The target was a DUF433 domain-containing protein from an unclassified member of the Casjensviridae, and the sequence used may represent a single domain of it. The site lay on a group of helices and a short connecting loop, and the binder was a nanobody of 124 residues.

Target sequence: MTEPLVTIQDVRSAGFCVPGIKRVCASYNLDLRALVKTGLPLNEVEAINDIHVQRVVTKTKERIAHGEQ

Starting nanobody: QVQLVESGGGLVQAGGSLRLSCAASGFTDNILNYAWFRRAPGKEREFVAAIMVLLEDTFYTDSVKGRFTISRDHAKNTVSLQMNSLRPEDTAVYYCAASNSPPRVSSVSDVDYWGQGTRVTVSA

Predicted structure:
């Protein structure tokens, strides 16, 4: 089964600027290259207790739900 | 607001080289991609090259691969296009472009900010 992925598009839709993307990835040990190239596993990102990160998770879930219809 | 100002255009003989520069100013924190597009006489703007800010990955249209190199100087907030082995069909107005949006820039609809353009003429 393919894991759902958080994409760079989801992060941008949640309002992160370029320095913000770099900071959040460094702060939570998220793989920036993976985020940009392929996406990050949703379950990994969803585990982060941060309100700004949870907005990203919301964007990912909305995109996946819309795309599956 | 973001301003893009190109420089370095001119007349050059086929086989020659030219380096274009683009100075970016204003609020650039949301820019994810810089690119060069060109418009040849009688044609529409077409993608030439792009650089993604986060990883500095580069992309090129097939006709310029191996001849053109896009690069970025973060300290000077500039983007450059080194053009080698120039051909008459490279004659065009070259535009610096920037995008706030992923994914990578490949068409005019992806661009949020345009420069005014700099003319490159390659004589036979």
């Amino acid at each position: 089964m393919t894991e759902p992925l958080v994409t760079i598009q989801d992060v941008r839709s949640a309002g992160f600027c370029v320095p913000g993307i770099k900071r959040v990835c460094a702060s939570y040990n998220l793989d920036l290259r993976a985020l940009v190239k392929t996406g990050l596993p949703l379950n990994e990102v969803e585990a982060i207790n941060d309100i700004h990160v949870q907005r990203v998770v919301t964007k990912t879930k909305e995109r996946i739900a819309h795309g599956e219809q | 607001q973001v301003q893009l100002v190109e420089s370095g255009g001119g007349l050059v003989q086929a086989g020659g080289s030219l380096r274009l520069s683009c100075a970016a100013s204003g609020f650039t924190d949301n820019i994810l991609n810089y690119a060069w597009f060109r418009r040849a006489p009688g044609k529409e703007r077409e993608f030439v090259a792009a650089i993604m800010v986060l990883l500095e990955d580069t992309f090129y249209t097939d006709s310029v691969k191996g001849r053109f190199t896009i690069s970025r100087d973060h300290a000077k907030n500039t983007v450059s296009l080194q053009m080698n082995s120039l051909r008459p069909e490279d004659t065009a107005v070259y535009y610096c472009a920037a995008s706030n949006s992923p994914p990578r820039v490949s068409s005019v609809s992806d661009v949020d900010y345009w420069g005014q353009g700099t003319r490159v003429t390659v004589s036979a």

On the target, the helices contributed Ile8, Gln9, Arg12, Val18, Pro19, Ile21, Lys22, Leu32, Arg33, Val36 and Lys37, and the loop contributed Gly15, Phe16 and Cys17. Numbering runs sequentially along each chain and follows no antibody scheme. All complex structures were computed, and every effect on binding was judged from these predictions rather than measured. Each mutant carried one replacement in the nanobody, made on the best design so far.

## Leu54Lys

The Leu54Lys mutant was predicted to bind less avidly than the starting design. Leu54, in CDR2, had rested against the target's Val18, Ile21, Lys22 and Val36, whereas the lysine mutant could not be placed reliably on the target. A charge was probably unwelcome in this largely nonpolar patch, and leucine was kept.

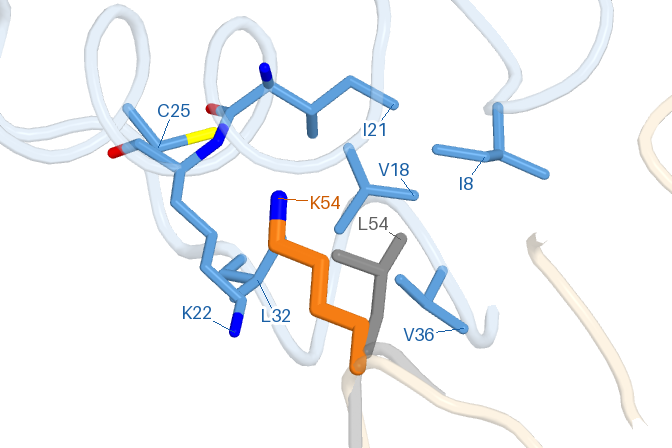
Leu54Lys laid onto the earlier pose near target Val18, Ile21, Lys22 and Val36, with the old side chain gray, the new one orange and target residues blue. Each close-up shows one of several predicted models, with close polar atoms joined by dashes; only those that persist from model to model count as bonds in the text.

## Pro102Trp

Pro102Trp did not appreciably move predicted binding. In CDR3, proline had lain against the target's Ile8 and Gln9. Tryptophan kept Ile8 and exchanged Gln9 for Val36, while the binder's Leu32 lost contact with target Val18. The larger ring seemed only to redistribute the packing, and it was not retained.

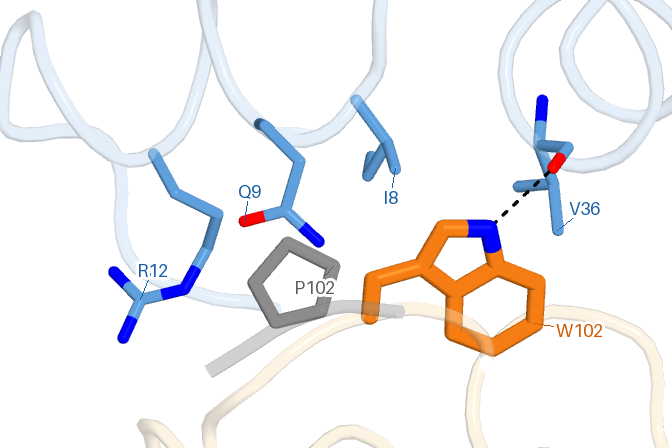
Pro102Trp beside target Ile8, Gln9, Arg12 and Val36.

## Leu54Phe

The Leu54Phe mutant was computed to bind less strongly than the starting design and was set aside. Leucine's fit among target Val18, Ile21, Lys22 and Val36 gave way to an uncertain binding geometry. Since phenylalanine is also hydrophobic, the result suggested that size or shape mattered here too.

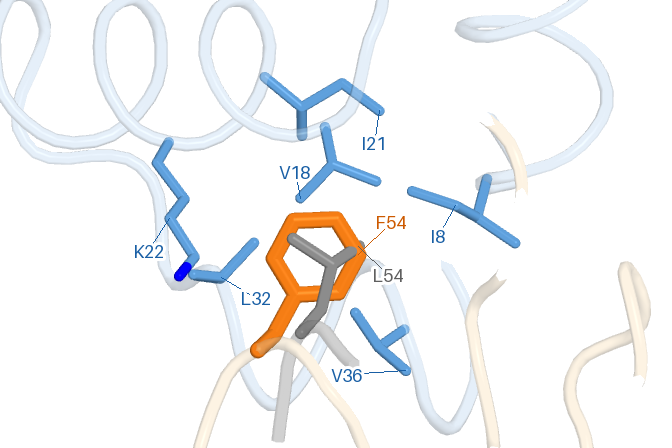
Leu54Phe among target Ile8, Val18, Ile21, Lys22, Leu32 and Val36.

## Ile31Val

With Ile31Val, the nanobody was expected to bind much like the starting design. Both side chains at this CDR1 position only grazed the target's Val18, so the missing methyl group apparently mattered little. Isoleucine stayed.

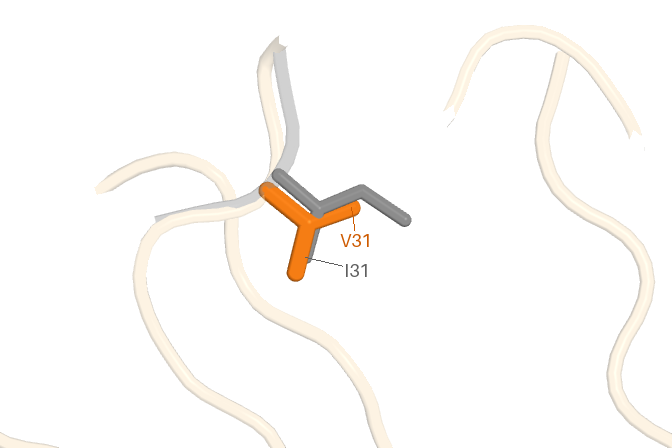
Ile31Val, with no target residue near enough to be drawn.

## Asn30Asp

Asn30Asp brought essentially no change in predicted affinity and was not adopted. This CDR1 residue kept its backbone hydrogen bond to the target's Arg12, and aspartate added a salt bridge to the same arginine. The cost of drawing water away from both charges may have cancelled their attraction.

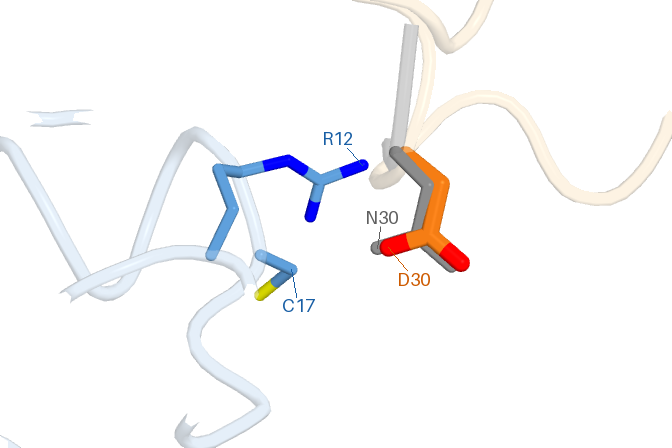
Asn30Asp beside target Arg12 and Cys17.

## Asn30Trp

According to the model, Asn30Trp probably enhanced recognition of the target. Asparagine had offered only its backbone hydrogen bond to target Arg12. Tryptophan preserved that bond and spread over Arg12, Gly15, Phe16 and Cys17. A broad indole can cover both loop backbone and an arginine side chain, which plausibly explained the gain. This mutant became the best design so far.

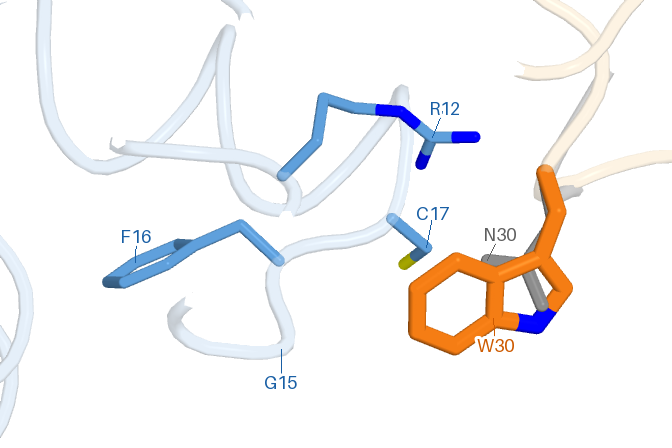
Asn30Trp with target Arg12, Gly15, Phe16 and Cys17.

## Pro103Leu

The Pro103Leu mutant was predicted to bind more avidly than the best design so far. Leucine, like proline, merely brushed the target's Gln9. Relative to the Asn30Trp model, binder Asp29 gained packing against target Cys17, and binder Asp57 lost a salt bridge to target Arg33. These contacts did not explain the improvement, although removing proline's constraint may have let CDR3 settle differently. Leu103 was carried forward with Trp30.

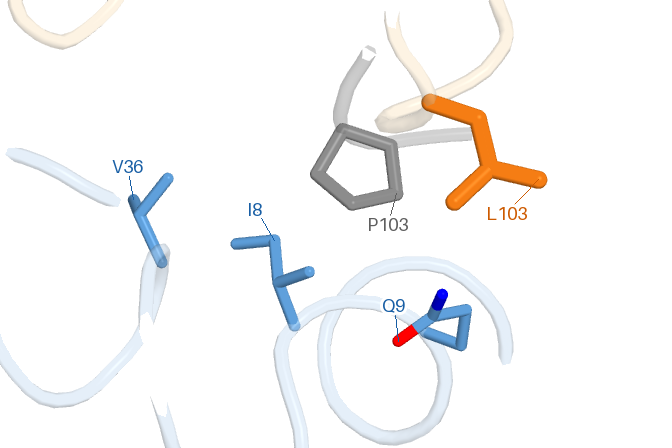
Pro103Leu near target Ile8, Gln9 and Val36.

## Ile31Thr

Ile31Thr severely impaired predicted binding and was rejected. Locally, a glancing contact with target Val18 became one with Arg12, but the neighbours changed more. Binder Asp29 lost its packing on target Cys17 and Pro19 and its main-chain hydrogen bond with Val18. Binder Trp30 acquired contacts with target Ile8 and Val18 and a hydrogen bond to the Phe16 backbone. Isoleucine thus appeared to hold CDR1 in position in a way that polar threonine could not.

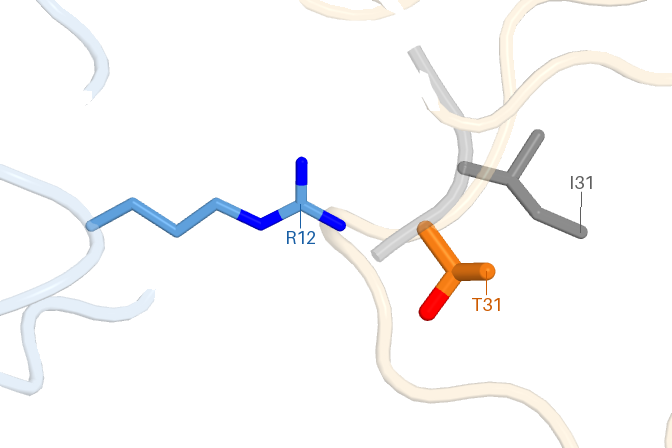
Ile31Thr near target Arg12, with the old binder laid onto the new pose.

## Leu55Ala

The Leu55Ala mutant was computed to bind far less strongly than the best design so far. Leu55, in CDR2, had spanned the target's Leu32, Arg33, Val36 and Lys37. Alanine packed only against Val36 and made a backbone hydrogen bond to Arg33. Binder Leu54 now reached target Leu32, and binder Asp57 paired with target Arg33, but these additions evidently could not replace the lost hydrophobic surface. Leucine remained.

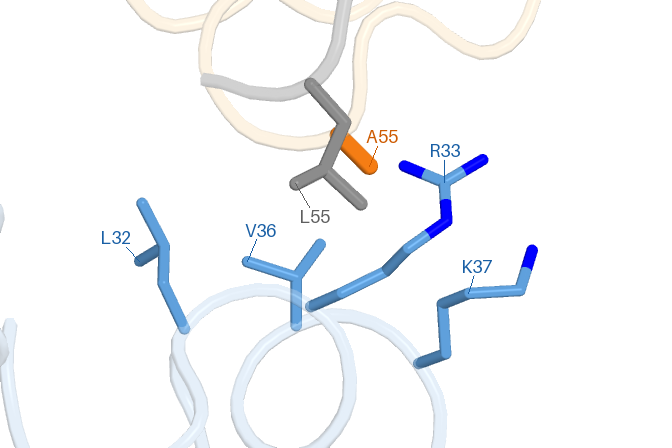
Leu55Ala facing target Leu32, Arg33, Val36 and Lys37.

## Asp57Gly

With Asp57Gly, the nanobody was expected to bind much more loosely. The CDR2 aspartate had formed a salt bridge with the target's Lys37, and glycine made no lasting contact. Losing an acid beside this basic stretch of helix was the likely cause, perhaps compounded by a more flexible backbone. Aspartate was kept.

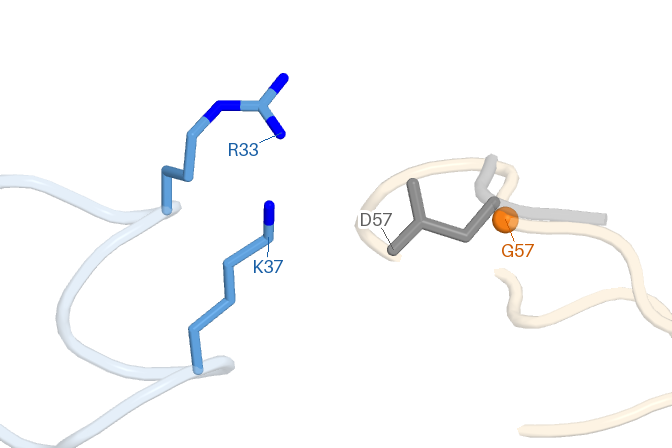
Asp57Gly near target Arg33 and Lys37.

## Asn100Tyr

Asn100Tyr gave about the same predicted affinity as the best design so far. Both residues at this CDR3 position hydrogen-bonded to the target's Arg12 through the backbone, which presumably made the side chain of little consequence. The replacement was not carried forward.

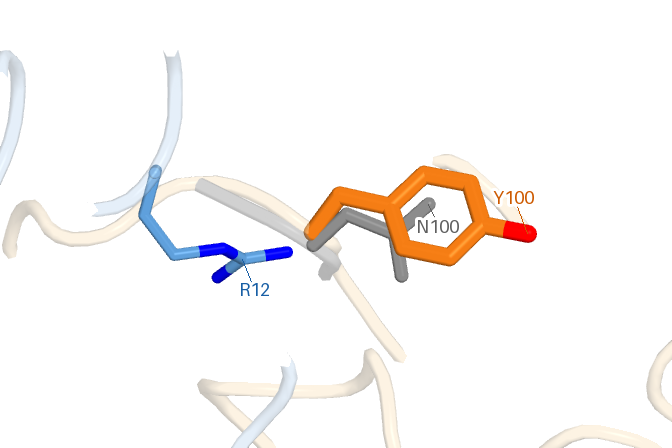
Asn100Tyr beside target Arg12.

## Leu54Glu

According to the model, Leu54Glu probably caused a large loss of recognition. In the best design so far, Leu54 lay against target Ile8, Ile21, Lys22 and Val36. With glutamate, no dependable pose emerged, despite the nearby lysine. Charges of both signs had now fared poorly, consistent with a patch suited to an aliphatic group, and leucine stayed.

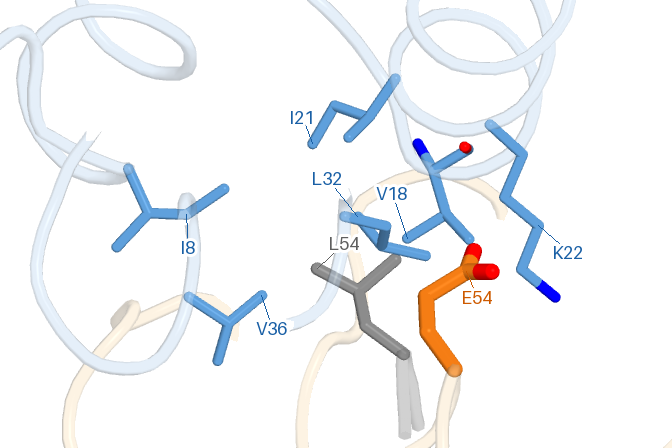
Leu54Glu laid onto the earlier pose among target Ile8, Val18, Ile21, Lys22, Leu32 and Val36.

## Ile31Phe

The Ile31Phe mutant was predicted to bind far less avidly and was discarded. Where isoleucine had skimmed target Val18, phenylalanine pressed against Ile8 and Arg12. As with threonine, binder Asp29 lost its hold on target Cys17, Val18 and Pro19, and binder Trp30 engaged target Val18 and the Phe16 backbone. Binder Leu54 also gained contact with target Leu32. The bulky ring seemed to make its own contacts at the price of displacing CDR1.

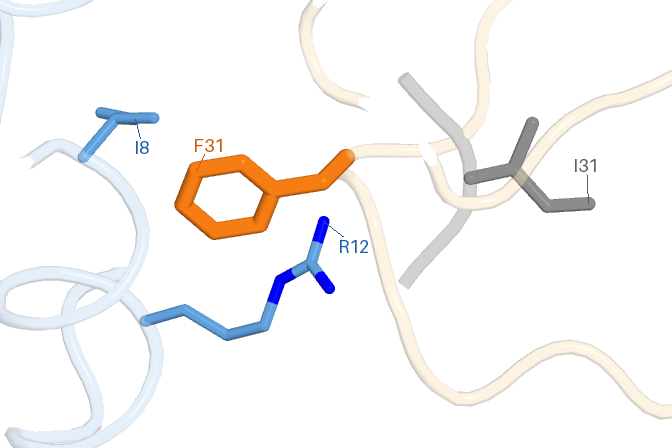
Ile31Phe near target Ile8 and Arg12, with the old binder laid onto the new pose.

## Leu103Tyr

Leu103Tyr left computed binding about where it was. Leucine had scarcely reached the target's Gln9, while tyrosine both packed against it and formed a hydrogen bond to it. Such a bond may simply have replaced one to water, for little net benefit. Leucine was retained.

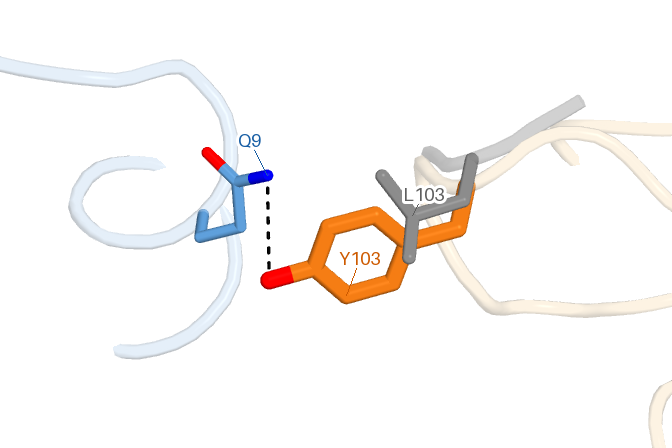
Leu103Tyr beside target Gln9.

## Leu32Tyr

The Leu32Tyr mutant was computed to bind about as strongly as the best design so far. The binder's Leu32, in CDR1, had rested on target Arg12 and Val18. Tyrosine added packing on Ile21 and a hydrogen bond to the Phe16 backbone. Binder Pro102 and Leu103 gained packing on target Arg12 and Gln9 respectively, while binder Trp30 lost its backbone bond to Arg12. Gains and costs apparently balanced, and tyrosine was not adopted.

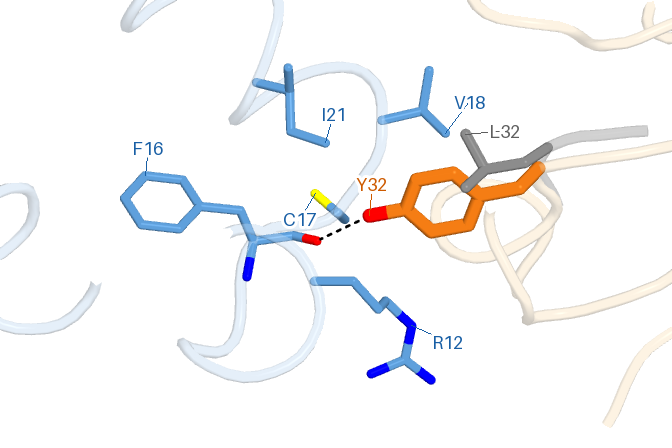
Leu32Tyr among target Arg12, Phe16, Cys17, Val18 and Ile21.

## Leu55Gln

With Leu55Gln, the nanobody was expected to bind much more loosely. Leucine had covered target Leu32, Arg33, Val36 and Lys37, but the glutamine mutant yielded no trustworthy placement whose contacts could be compared. Glutamine is roughly as large as leucine, so its polarity was the more likely problem. Leucine remained.

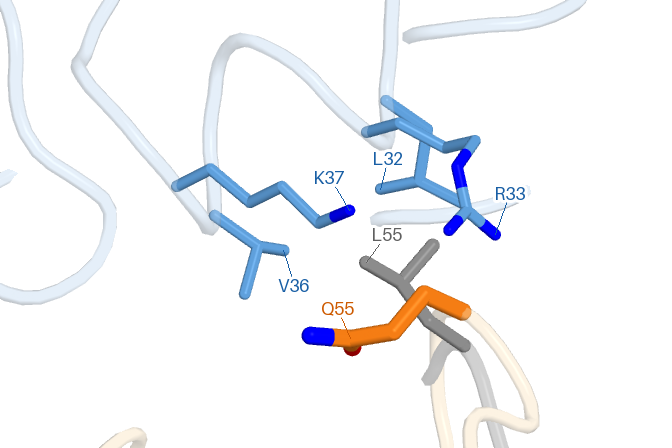
Leu55Gln with target Leu32, Arg33, Val36 and Lys37.

## Leu32Glu

Leu32Glu produced a large loss in predicted affinity and was rejected. Glutamate kept leucine's packing on target Arg12 and Val18 and added a salt bridge to Arg12. Binder Leu54 gained contact with target Val18, binder Asp57 paired with target Arg33, and binder Trp30 lost its backbone bond to Arg12. The tyrosine mutant had lost that same bond without a net penalty, so burying a carboxylate beside Val18 was the likelier cause.

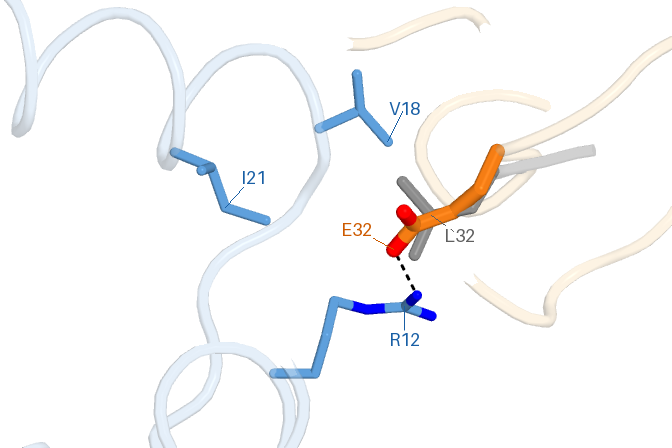
Leu32Glu near target Arg12, Val18 and Ile21.

## Leu55Asp

According to the model, Leu55Asp probably impaired recognition severely. Aspartate formed a salt bridge with target Lys37 but gave up leucine's packing on target Leu32, Arg33, Val36 and Lys37. Together with the alanine and glutamine results, this suggested that the position needed nonpolar bulk, for which even the hydrocarbon stems of arginine and lysine can serve as partners. Leucine was again kept.

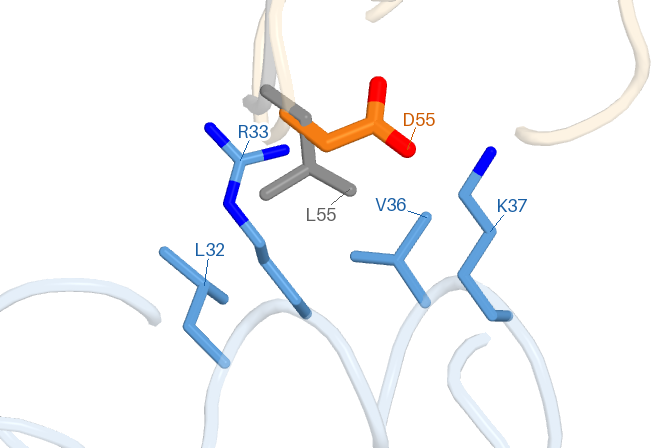
Leu55Asp facing target Leu32, Arg33, Val36 and Lys37.

## Leu32Phe

The Leu32Phe mutant was predicted to bind more avidly than the best design so far, and the replacement was kept. Phenylalanine extended leucine's contacts with target Arg12 and Val18 to include Cys17 and Ile21. As with tyrosine, binder Pro102 and Leu103 gained packing on target Arg12 and Gln9, and binder Trp30 lost its backbone bond to Arg12. Phenylalanine probably supplied the benefit of a ring without the cost of accommodating a hydroxyl group or a charge.

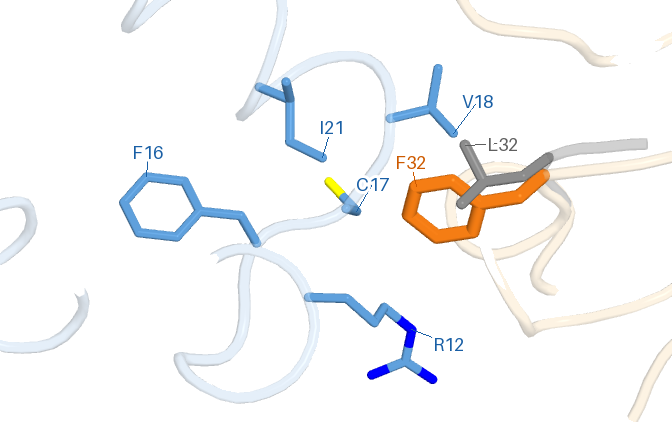
Leu32Phe among target Arg12, Phe16, Cys17, Val18 and Ile21.

## The resulting design

The highest-ranked design of the series combined Asn30Trp, Leu32Phe and Pro103Leu. It was predicted to bind far better than the starting nanobody, and its interface was modelled with confidence.

Final nanobody: QVQLVESGGGLVQAGGSLRLSCAASGFTDWIFNYAWFRRAPGKEREFVAAIMVLLEDTFYTDSVKGRFTISRDHAKNTVSLQMNSLRPEDTAVYYCAASNSPLRVSSVSDVDYWGQGTRVTVSA

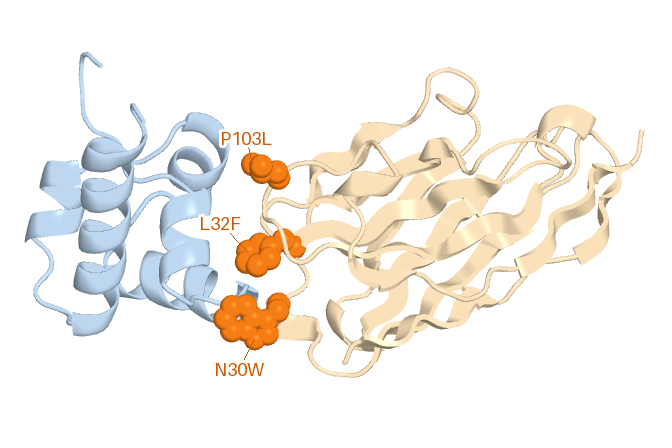
The whole final complex, with the target pale blue, the binder pale orange and the side chains that differ from the start shown as orange spheres.

## What the target wanted from a binder

The predictions favored nonpolar side chains of suitable shape in CDR1 and CDR2. In CDR1, this meant tryptophan at position 30, covering target Arg12 and the Gly15 to Cys17 loop, and phenylalanine at 32, reaching target Val18 and Ile21. Position 31 did best with isoleucine or valine, apparently because they kept binder Asp29 against target Cys17, Val18 and Pro19. In CDR2, the predictions favored leucine at both 54 and 55, packed around target Val36, and aspartate at 57 to pair with target Lys37.

CDR3 was more permissive. It tolerated tyrosine at 100 and tryptophan at 102, while at 103 leucine ranked above proline and about level with tyrosine.

The replacements to avoid, by the same predictions, were a charge or a phenyl ring at 54, a small or polar residue at 55, threonine or phenylalanine at 31, glutamate at 32 and glycine at 57. Salt bridges introduced at 30, 32 and 55 never improved predicted binding. The favored binder kept its existing ion pair with target Lys37 and enlarged its hydrophobic contact without disturbing CDR1.